The target is 3-oxoacyl-[acyl-carrier protein] reductase from Alkalihalophilus.

Target sequence: MALQLAGKTAVVTGAGSGMGKAVAQLFVSEGANVVFADINVQAAENAASVFSSDTTIAVKADVANAKSVQSLISETVEKFGTLHIIVNCAGIPQSFTQIEELEEVEWDRLMDVNTKSIFLTTKYAVPYFKKQHSGSIINVCSIAGVRARPGLNAYCASKGGAIMLTKALAIELAPYKIRVNAINPGPTETPMISQFLADESKNEDINDIFVKSMPLGALIQSEEIAQAALYLSTEAARSVTGEILNVDGGRGI

Starting minibinder: KEYDEADKEEKEKLMEEISYLVGGYSDEEYDEAYKVLESWTIKELYKFLKALSIAHFGQPVVD

Predicted structure:
């Protein structure tokens, strides 16, 4: 198979673990130069370490901090000379909290990491994308941005903001052939949840309910999210912009 | 007394949060999950919530 990202440079945030790691590693395997960005730089270094230092670099990045994001983008261009793709995988969850009990600092943190981060990475990358009349931005969002839950008030707002920002940027940047899309992942396979699902003798009832909640009957693999991000980053997706793609086994229908 | 009320309230909050994460967007799935969780200990609920939140959000919501 041809290398689908040969000659491309990508920045992946949240690249130290989970979906961000899977995206970053797949992109390297497809011929991209990749910056593995994470607030936990050791995790990003570990994820990148299985590849050549000619095509990868790990960078500590706080996606909620403008100077940190500006440095991330400038380091990318200094190392690789180009920038073509941003994948925003960094995010944080909210513990279920009644609205009157939610602390302002927690609200601000959720908005800063889950929503402002997309603004910041876009702000600093777009001058490069405009000059080259090409670019792809992929935002990992959540079905929580379109289907609300009690107790996830700020998280829903932050992901709803990320979804609408995706659409706003897609319209604005389209004249420059810059595409902006989002992925809403479903619950994802991890060692910890797999152990619970494998214990049929103790947890059978709860496991049956959880699996049934996904019409296709299985948790998402992080590699599936990576494949969606890959497609959206390639010329095969040249007509795809402003799309909010659910990769959730049908859970969000 | 106050300890008993805190433990009961804590367990109910854990059961509610887990039931929303286990069930899709169906009231029936929520109710089924909640009923199953009634027999679980607070320790078991914390362990499961940690696993569920990592599956849903990539990070735990509890330590």
């Amino acid at each position: 198979m041809a290398l689908q990202l040969a000659g491309k440079t990508a920045v992946v945030t949240g690249a130290g673990s989970g979906m961000g790691k899977a995206v970053a590693q797949l992109f390297v395997s497809e011929g991209a130069n990749v910056v593995f960005a994470d607030i936990n730089v050791q995790a990003a270094e570990n994820a990148a370490s299985v590849f050549s230092s000619d095509t990868t670099i790990a960078v500590k990045a706080d996606v909620a901090n403008a100077k940190s994001v500006q440095s991330l983008i400038s380091e990318t261009v200094e190392k690789f000379g180009t920038l073509h793709i941003i994948v925003n995988c960094a995010g944080i969850p909210q513990s279920f909290t009644q609205i009157e009990e939610l602390e302002e600092v927690e609200w601000d943190r959720l908005m800063d990491v889950n929503t402002k981060s997309i603004f910041l990475t876009t702000k600093y990358a777009v001058p490069y994308f405009k000059k080259q009349h090409s670019g792809s931005i992929i935002n990992v969002c959540s079905i929580a941005g379109v289907r609300a839950r009690p107790g996830l008030n700020a998280y829903c707002a932050s992901k709803g903001g990320a979804i609408m920002l995706t659409k706003a940027l897609a319209i604005e940047l389209a004249p420059y052939k810059i595409r902006v899309n989002a992925i809403n992942p479903g619950p994802t396979e991890t060692p910890m949840i797999s152990q619970f699902l494998a214990d049929e003798s103790k947890n059978e009832d709860i496991n049956d309910i959880f699996v049934k909640s996904m019409p296709l009957g299985a948790l998402i693999q992080s590699e599936e999210i990576a494949q969606a991000a890959l497609y959206l980053s390639t010329e095969a997706a040249r007509s795809v912009t402003g799309e909010i793609l659910n990769v959730d086994g049908g859970r969000g229908i | 007394k106050e300890y008993d009320e805190a433990d009961k309230e804590e367990k109910e909050k854990l059961m509610e949060e887990i039931s929303y994460l286990v069930g899709g967007y169906s009231d029936e799935e929520y109710d089924e999950a909640y009923k199953v969780l009634e027999s679980w200990t607070i320790k078991e609920l914390y362990k499961f919530l940690k696993a569920l939140s990592i599956a849903h959000f990539g990070q735990p919501v509890v330590d």

All structures and binding effects described here are computed predictions, not experimental findings.

Binding with the binder substitutions I54L, H56F and Q59T is predicted to worsen relative to the starting design, the initial baseline. In the third helix, Leu54 keeps its predecessor's contacts, and Phe56 reaches beyond target Pro187 to Phe210 and Arg251. The shorter Thr59, however, loses the glutamine's hydrogen bond to the target's Gly91 backbone and only grazes Ile92 and Pro93, which may outweigh that gain.

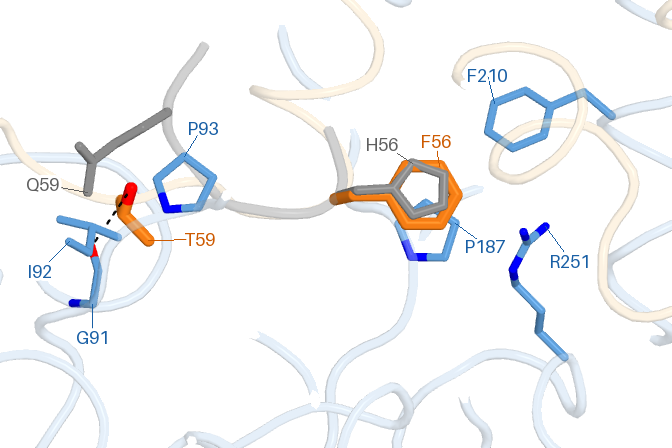
H56F and Q59T near target Gly91, Pro93, Pro187 and Phe210, with old side chains gray, new ones orange and target residues blue. Throughout, dashed lines are the polar contacts of just the one model drawn; the text follows the consensus of the predictions, so the two can differ.

For the L37A, W40T and L52D mutant, modelled binding deteriorates sharply, and no reliable pose emerges. In the baseline, Leu37 and Trp40 cover target Ile206, while Leu52 meets Ile193 and Phe210. Shrinking two hydrophobic side chains and placing a carboxylate against nonpolar surface could each be costly.

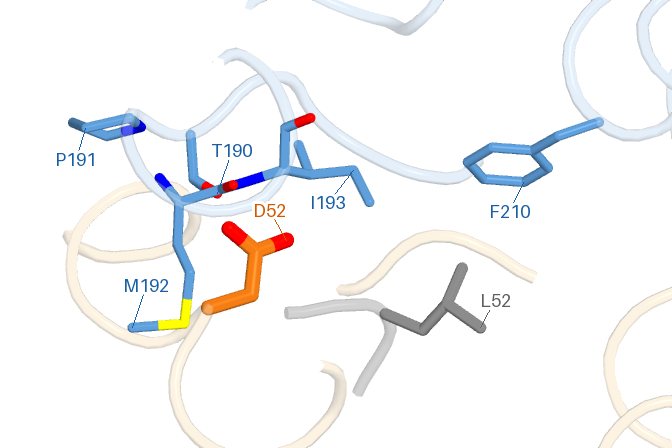
L52D overlaid on the baseline pose, near target Ile193 and Phe210.

Together, E17Q and Q59V push predicted binding downward. Gln17, in the first helix, still lies against target Phe96 but loses the hydrogen bond to its backbone. Val59 touches Pro93 but cannot form the side-chain bond to target Gly91, again suggesting that glutamine suits this loop position.

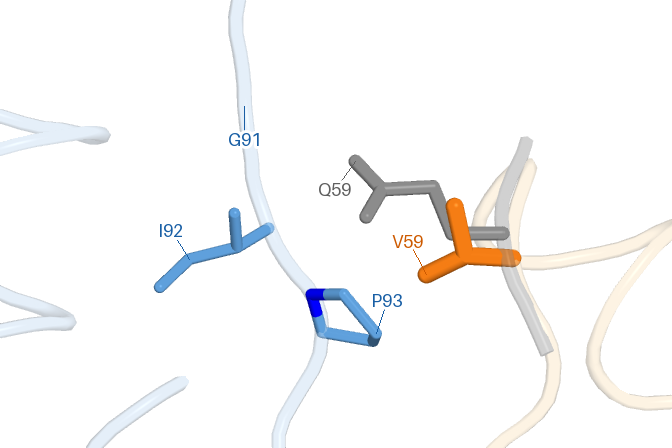
Q59V beside target Gly91, Ile92 and Pro93.

For the L21F, E32M and F48L mutant, computed affinity falls relative to the baseline. Phe21 preserves the backbone bond to target Arg251, and Met32 stays against Ile209. Leu48 retains target Phe196 but loses Ile206, so the larger phenylalanine may be needed to span both.

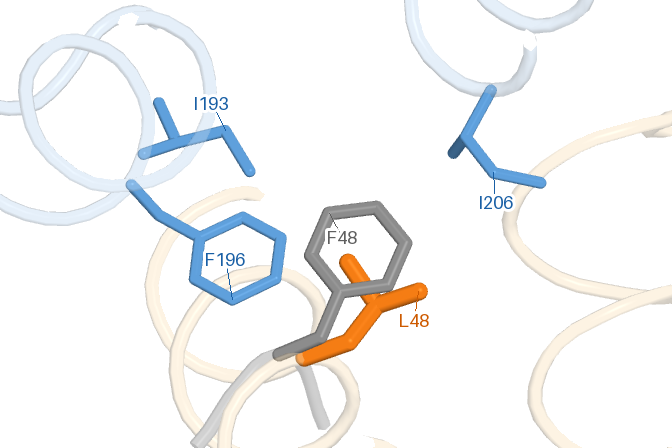
F48L among target Ile193, Phe196 and Ile206.

The predicted effect of E29L and V61T is stronger binding, and this mutant becomes the baseline. In the second helix, Leu29 keeps the glutamate's contacts with target Ile209 and Ser213 and adds Lys212, plausibly because leucine suits the nonpolar surface of isoleucine and the lysine's stem. Thr61 reproduces valine's contacts with target Pro93 and Ser95. Binder Gly23 loses its backbone bonds to target Arg149 and Arg251, which therefore appear dispensable.

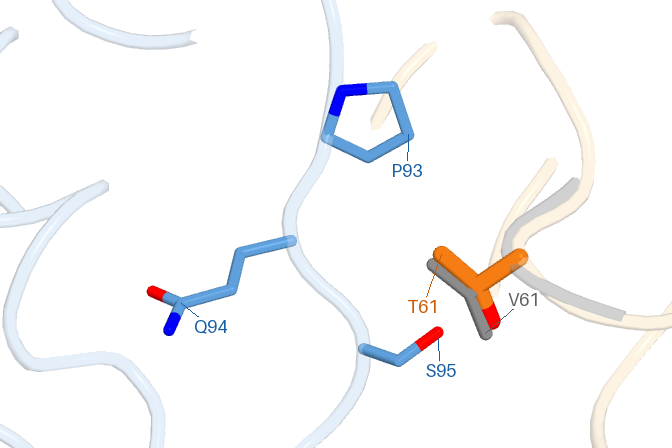
V61T beside target Pro93, Gln94 and Ser95.

With A6N, E32Q and A51F in place, the binder is predicted to bind better, and all three are carried forward. Position 6 makes no lasting target contact, and Gln32 stays on target Ile209 while giving up a salt bridge to Lys212. In the third helix, Phe51 extends alanine's contacts with target Met192 and Ile193 to Phe196. Binder Trp40 and Glu44 also reach target Leu197, and Lys47 bonds to the Phe196 backbone. Fuller coverage of this hydrophobic stretch may explain the gain.

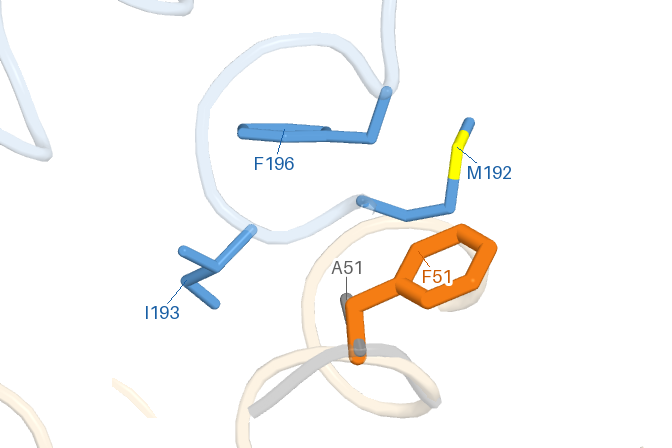
A51F beside target Met192, Ile193 and Phe196.

Binding with K13Y, Y20L and Y25D is predicted to worsen greatly, and the pose shifts. Tyr13 merely brushes the target. Leu20 abandons the tyrosine's contacts with target Phe96, Arg149 and Pro150. Asp25 forms a salt bridge to target Arg147, but forfeits a backbone bond there and packing against Ile143, Arg149 and Gly252. Broad rings seem to suit this arginine-bearing loop.

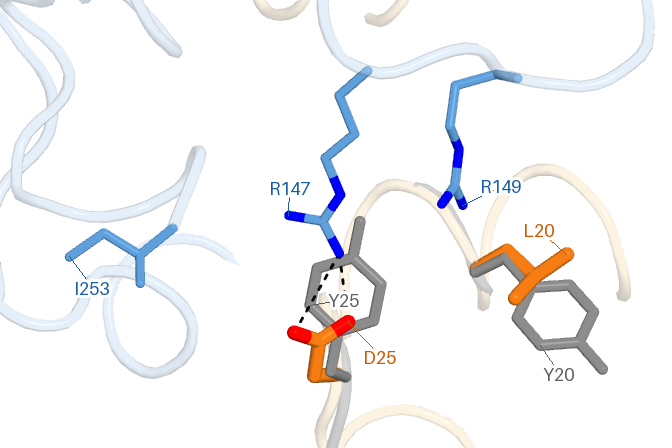
Y20L and Y25D near target Arg147 and Arg149, with the old binder overlaid on the new pose.

For the K13R, W40Y and F51A mutant, modelled binding remains about the same, and the baseline is retained. Position 13 stays clear of the target. Tyr40 trades tryptophan's packing on target Phe196, Leu197 and Ile206 for hydrogen bonds to Asn203 and the Lys202 backbone. Ala51 loses Phe196, while binder Lys47 gains a salt bridge to target Asp199. The new polar contacts may offset the lost packing.

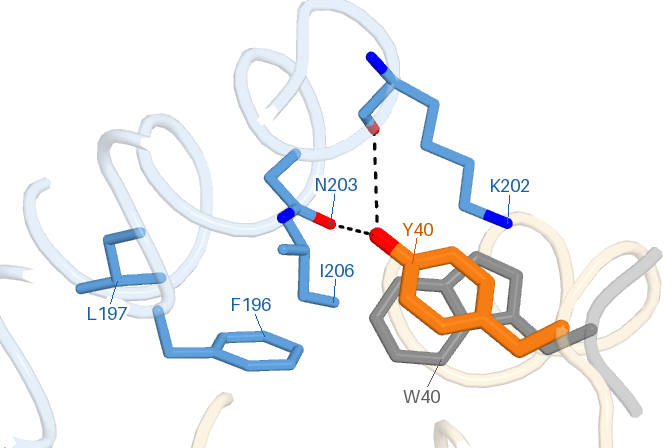
W40Y near target Phe196, Leu197, Lys202, Asn203 and Ile206.

In combination, L21Q, V22I and F57L push predicted binding steeply downward, leaving no dependable pose. Baseline Leu21 and Val22 both bond through their backbones to target Arg251, and Val22 nestles against Ile206, Ile209 and Phe210, where an extra carbon might not fit. Leu57 removes a ring that meets target Pro93, Leu152 and Tyr155. The individual effects cannot be separated.

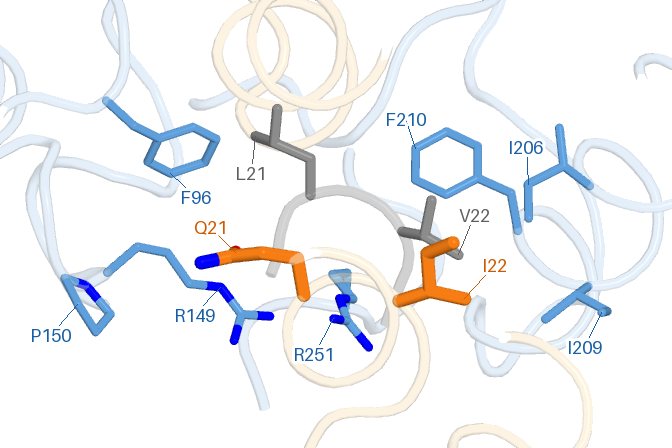
L21Q and V22I near target Ile206, Ile209, Phe210 and Arg251.

For the L29E and F51A mutant, which restores two starting residues, computed affinity falls. Glu29 keeps target Ser213 but loses Ile209 and Lys212, and Ala51 loses Phe196. Binder Gly23 regains its backbone bonds without rescuing the result. Hydrophobic coverage at positions 29 and 51 thus appears useful jointly, although Ala51 is tolerated in the Tyr40 mutant.

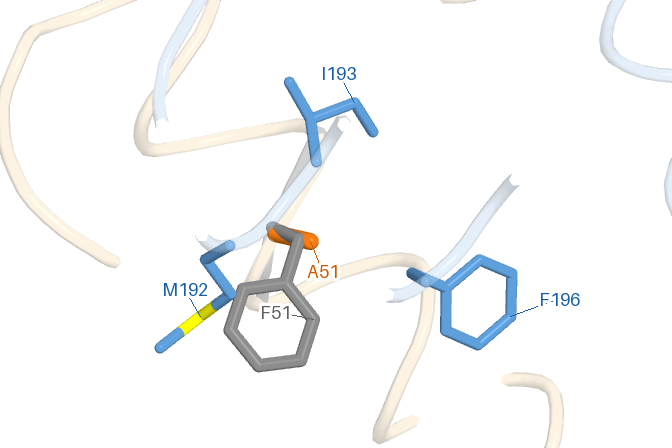
F51A beside target Met192, Ile193 and Phe196.

The predicted effect of S39D, W40Q and E44P is much weaker binding, with no trustworthy pose. Baseline Ser39 scarcely reaches the target, but Trp40 spans target Phe196, Leu197, Lys202 and Ile206, and Glu44 pairs with Lys202. The substitutions remove that ring and charge pair, and proline may disturb the binder's third helix.

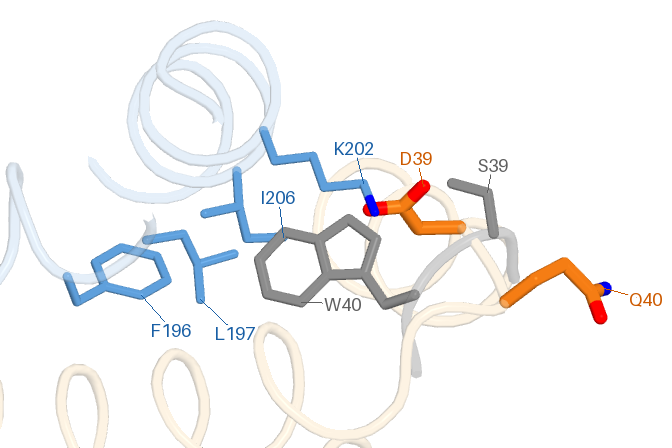
S39D and W40Q overlaid on the baseline pose, near target Phe196, Leu197, Lys202 and Ile206.

With E16I, Y25D and L29Y in place, the binder is expected to bind far worse. Ile16 makes no stable target contact, and Tyr29 keeps leucine's partners. Asp25 forms salt bridges with target Arg147 and Arg149, but the tyrosine's packing disappears, as does binder Gly24's backbone bond to Arg149. Both Asp25 mutants suggest that complementary charge cannot replace this ring.

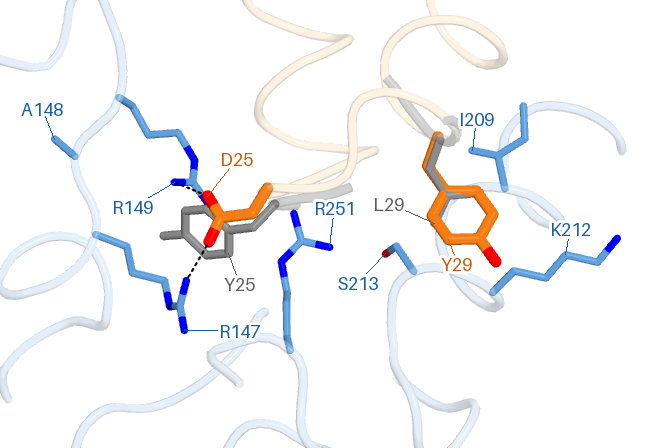
Y25D and L29Y near target Arg147, Arg149, Ile209, Lys212 and Ser213.

Binding with L21V and S39N is predicted to worsen greatly. Val21 keeps the backbone bond to target Arg251, and Asn39 gains one to Lys202, so the local contacts do not explain the decline. Elsewhere, binder Tyr25 loses target Ile143 and Gly252, and Lys47 loses Leu197, hinting at an indirect effect.

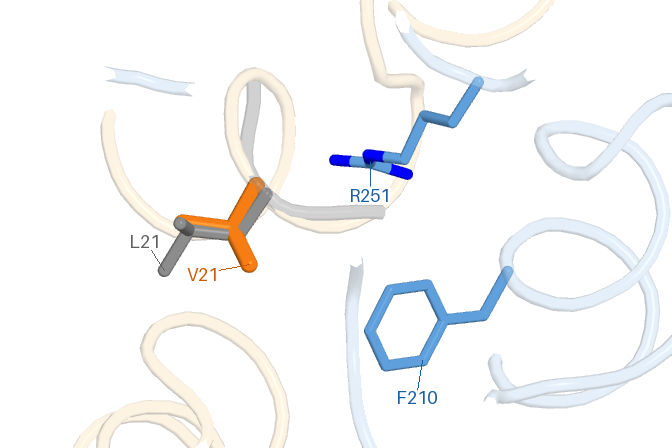
L21V near target Phe210 and Arg251.

For the K47R, F57W and Q59R mutant, modelled binding deteriorates. Arg47 preserves lysine's contacts. Trp57, despite its size, keeps only target Pro93 and loses Leu152 and Tyr155, suggesting a poorer fit. Arg59, like threonine and valine, lacks the bond to target Gly91.

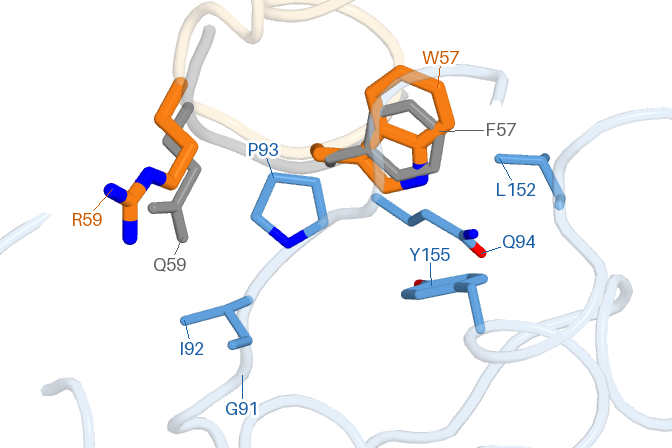
F57W and Q59R near target Gly91, Pro93, Leu152 and Tyr155.

Together, E17Q, L21I and A33Y push predicted binding far downward, and no credible pose results. Baseline Glu17 lies against target Phe96, Leu21 bonds to Arg251, and Ala33 touches Ile209. Tyrosine may crowd that last contact, while isoleucine, β-branched like valine, may strain the first helix. Neither explanation is tested alone.

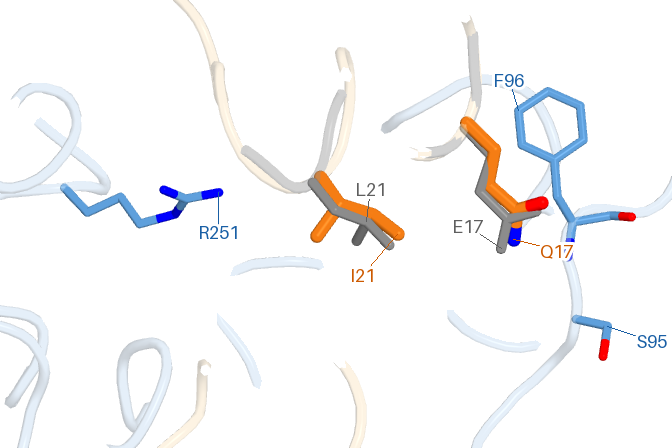
E17Q and L21I overlaid on the baseline pose, near target Ser95, Phe96 and Arg251.

The best design overall carries A6N, E29L, E32Q, A51F and V61T. It has a confidently modelled interface and is predicted to bind far better than the starting design.

Final sequence: KEYDENDKEEKEKLMEEISYLVGGYSDELYDQAYKVLESWTIKELYKFLKFLSIAHFGQPTVD

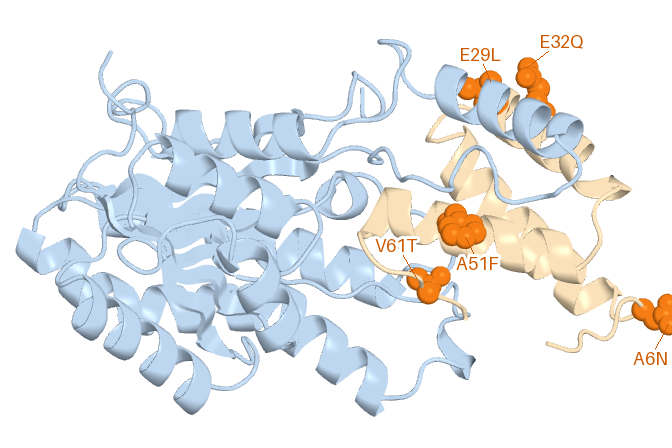
The final complex, with the target pale blue, the binder pale orange and side chains that differ from the start as orange spheres.

The predictions favor broad hydrophobic coverage of the target from Met192 to Phe210. On the binder, this means compact residues at 22 and 33, leucines at 29, 37 and 52, and aromatic rings at 40, 48 and probably 51. They also favor Tyr20 and Tyr25 along the target's Arg147–Pro150 loop, Phe57 against target Pro93, Leu152 and Tyr155, Gln59 bonded to the target's Gly91 backbone, and Glu44 paired with target Lys202. Binder Leu21 is best retained, although its contacts do not reveal why.

The predictions disfavor trading packed rings for salt bridges, putting small or charged residues on the hydrophobic face, and introducing proline into the third helix. Because every mutant combines substitutions, these preferences for individual positions remain inferences.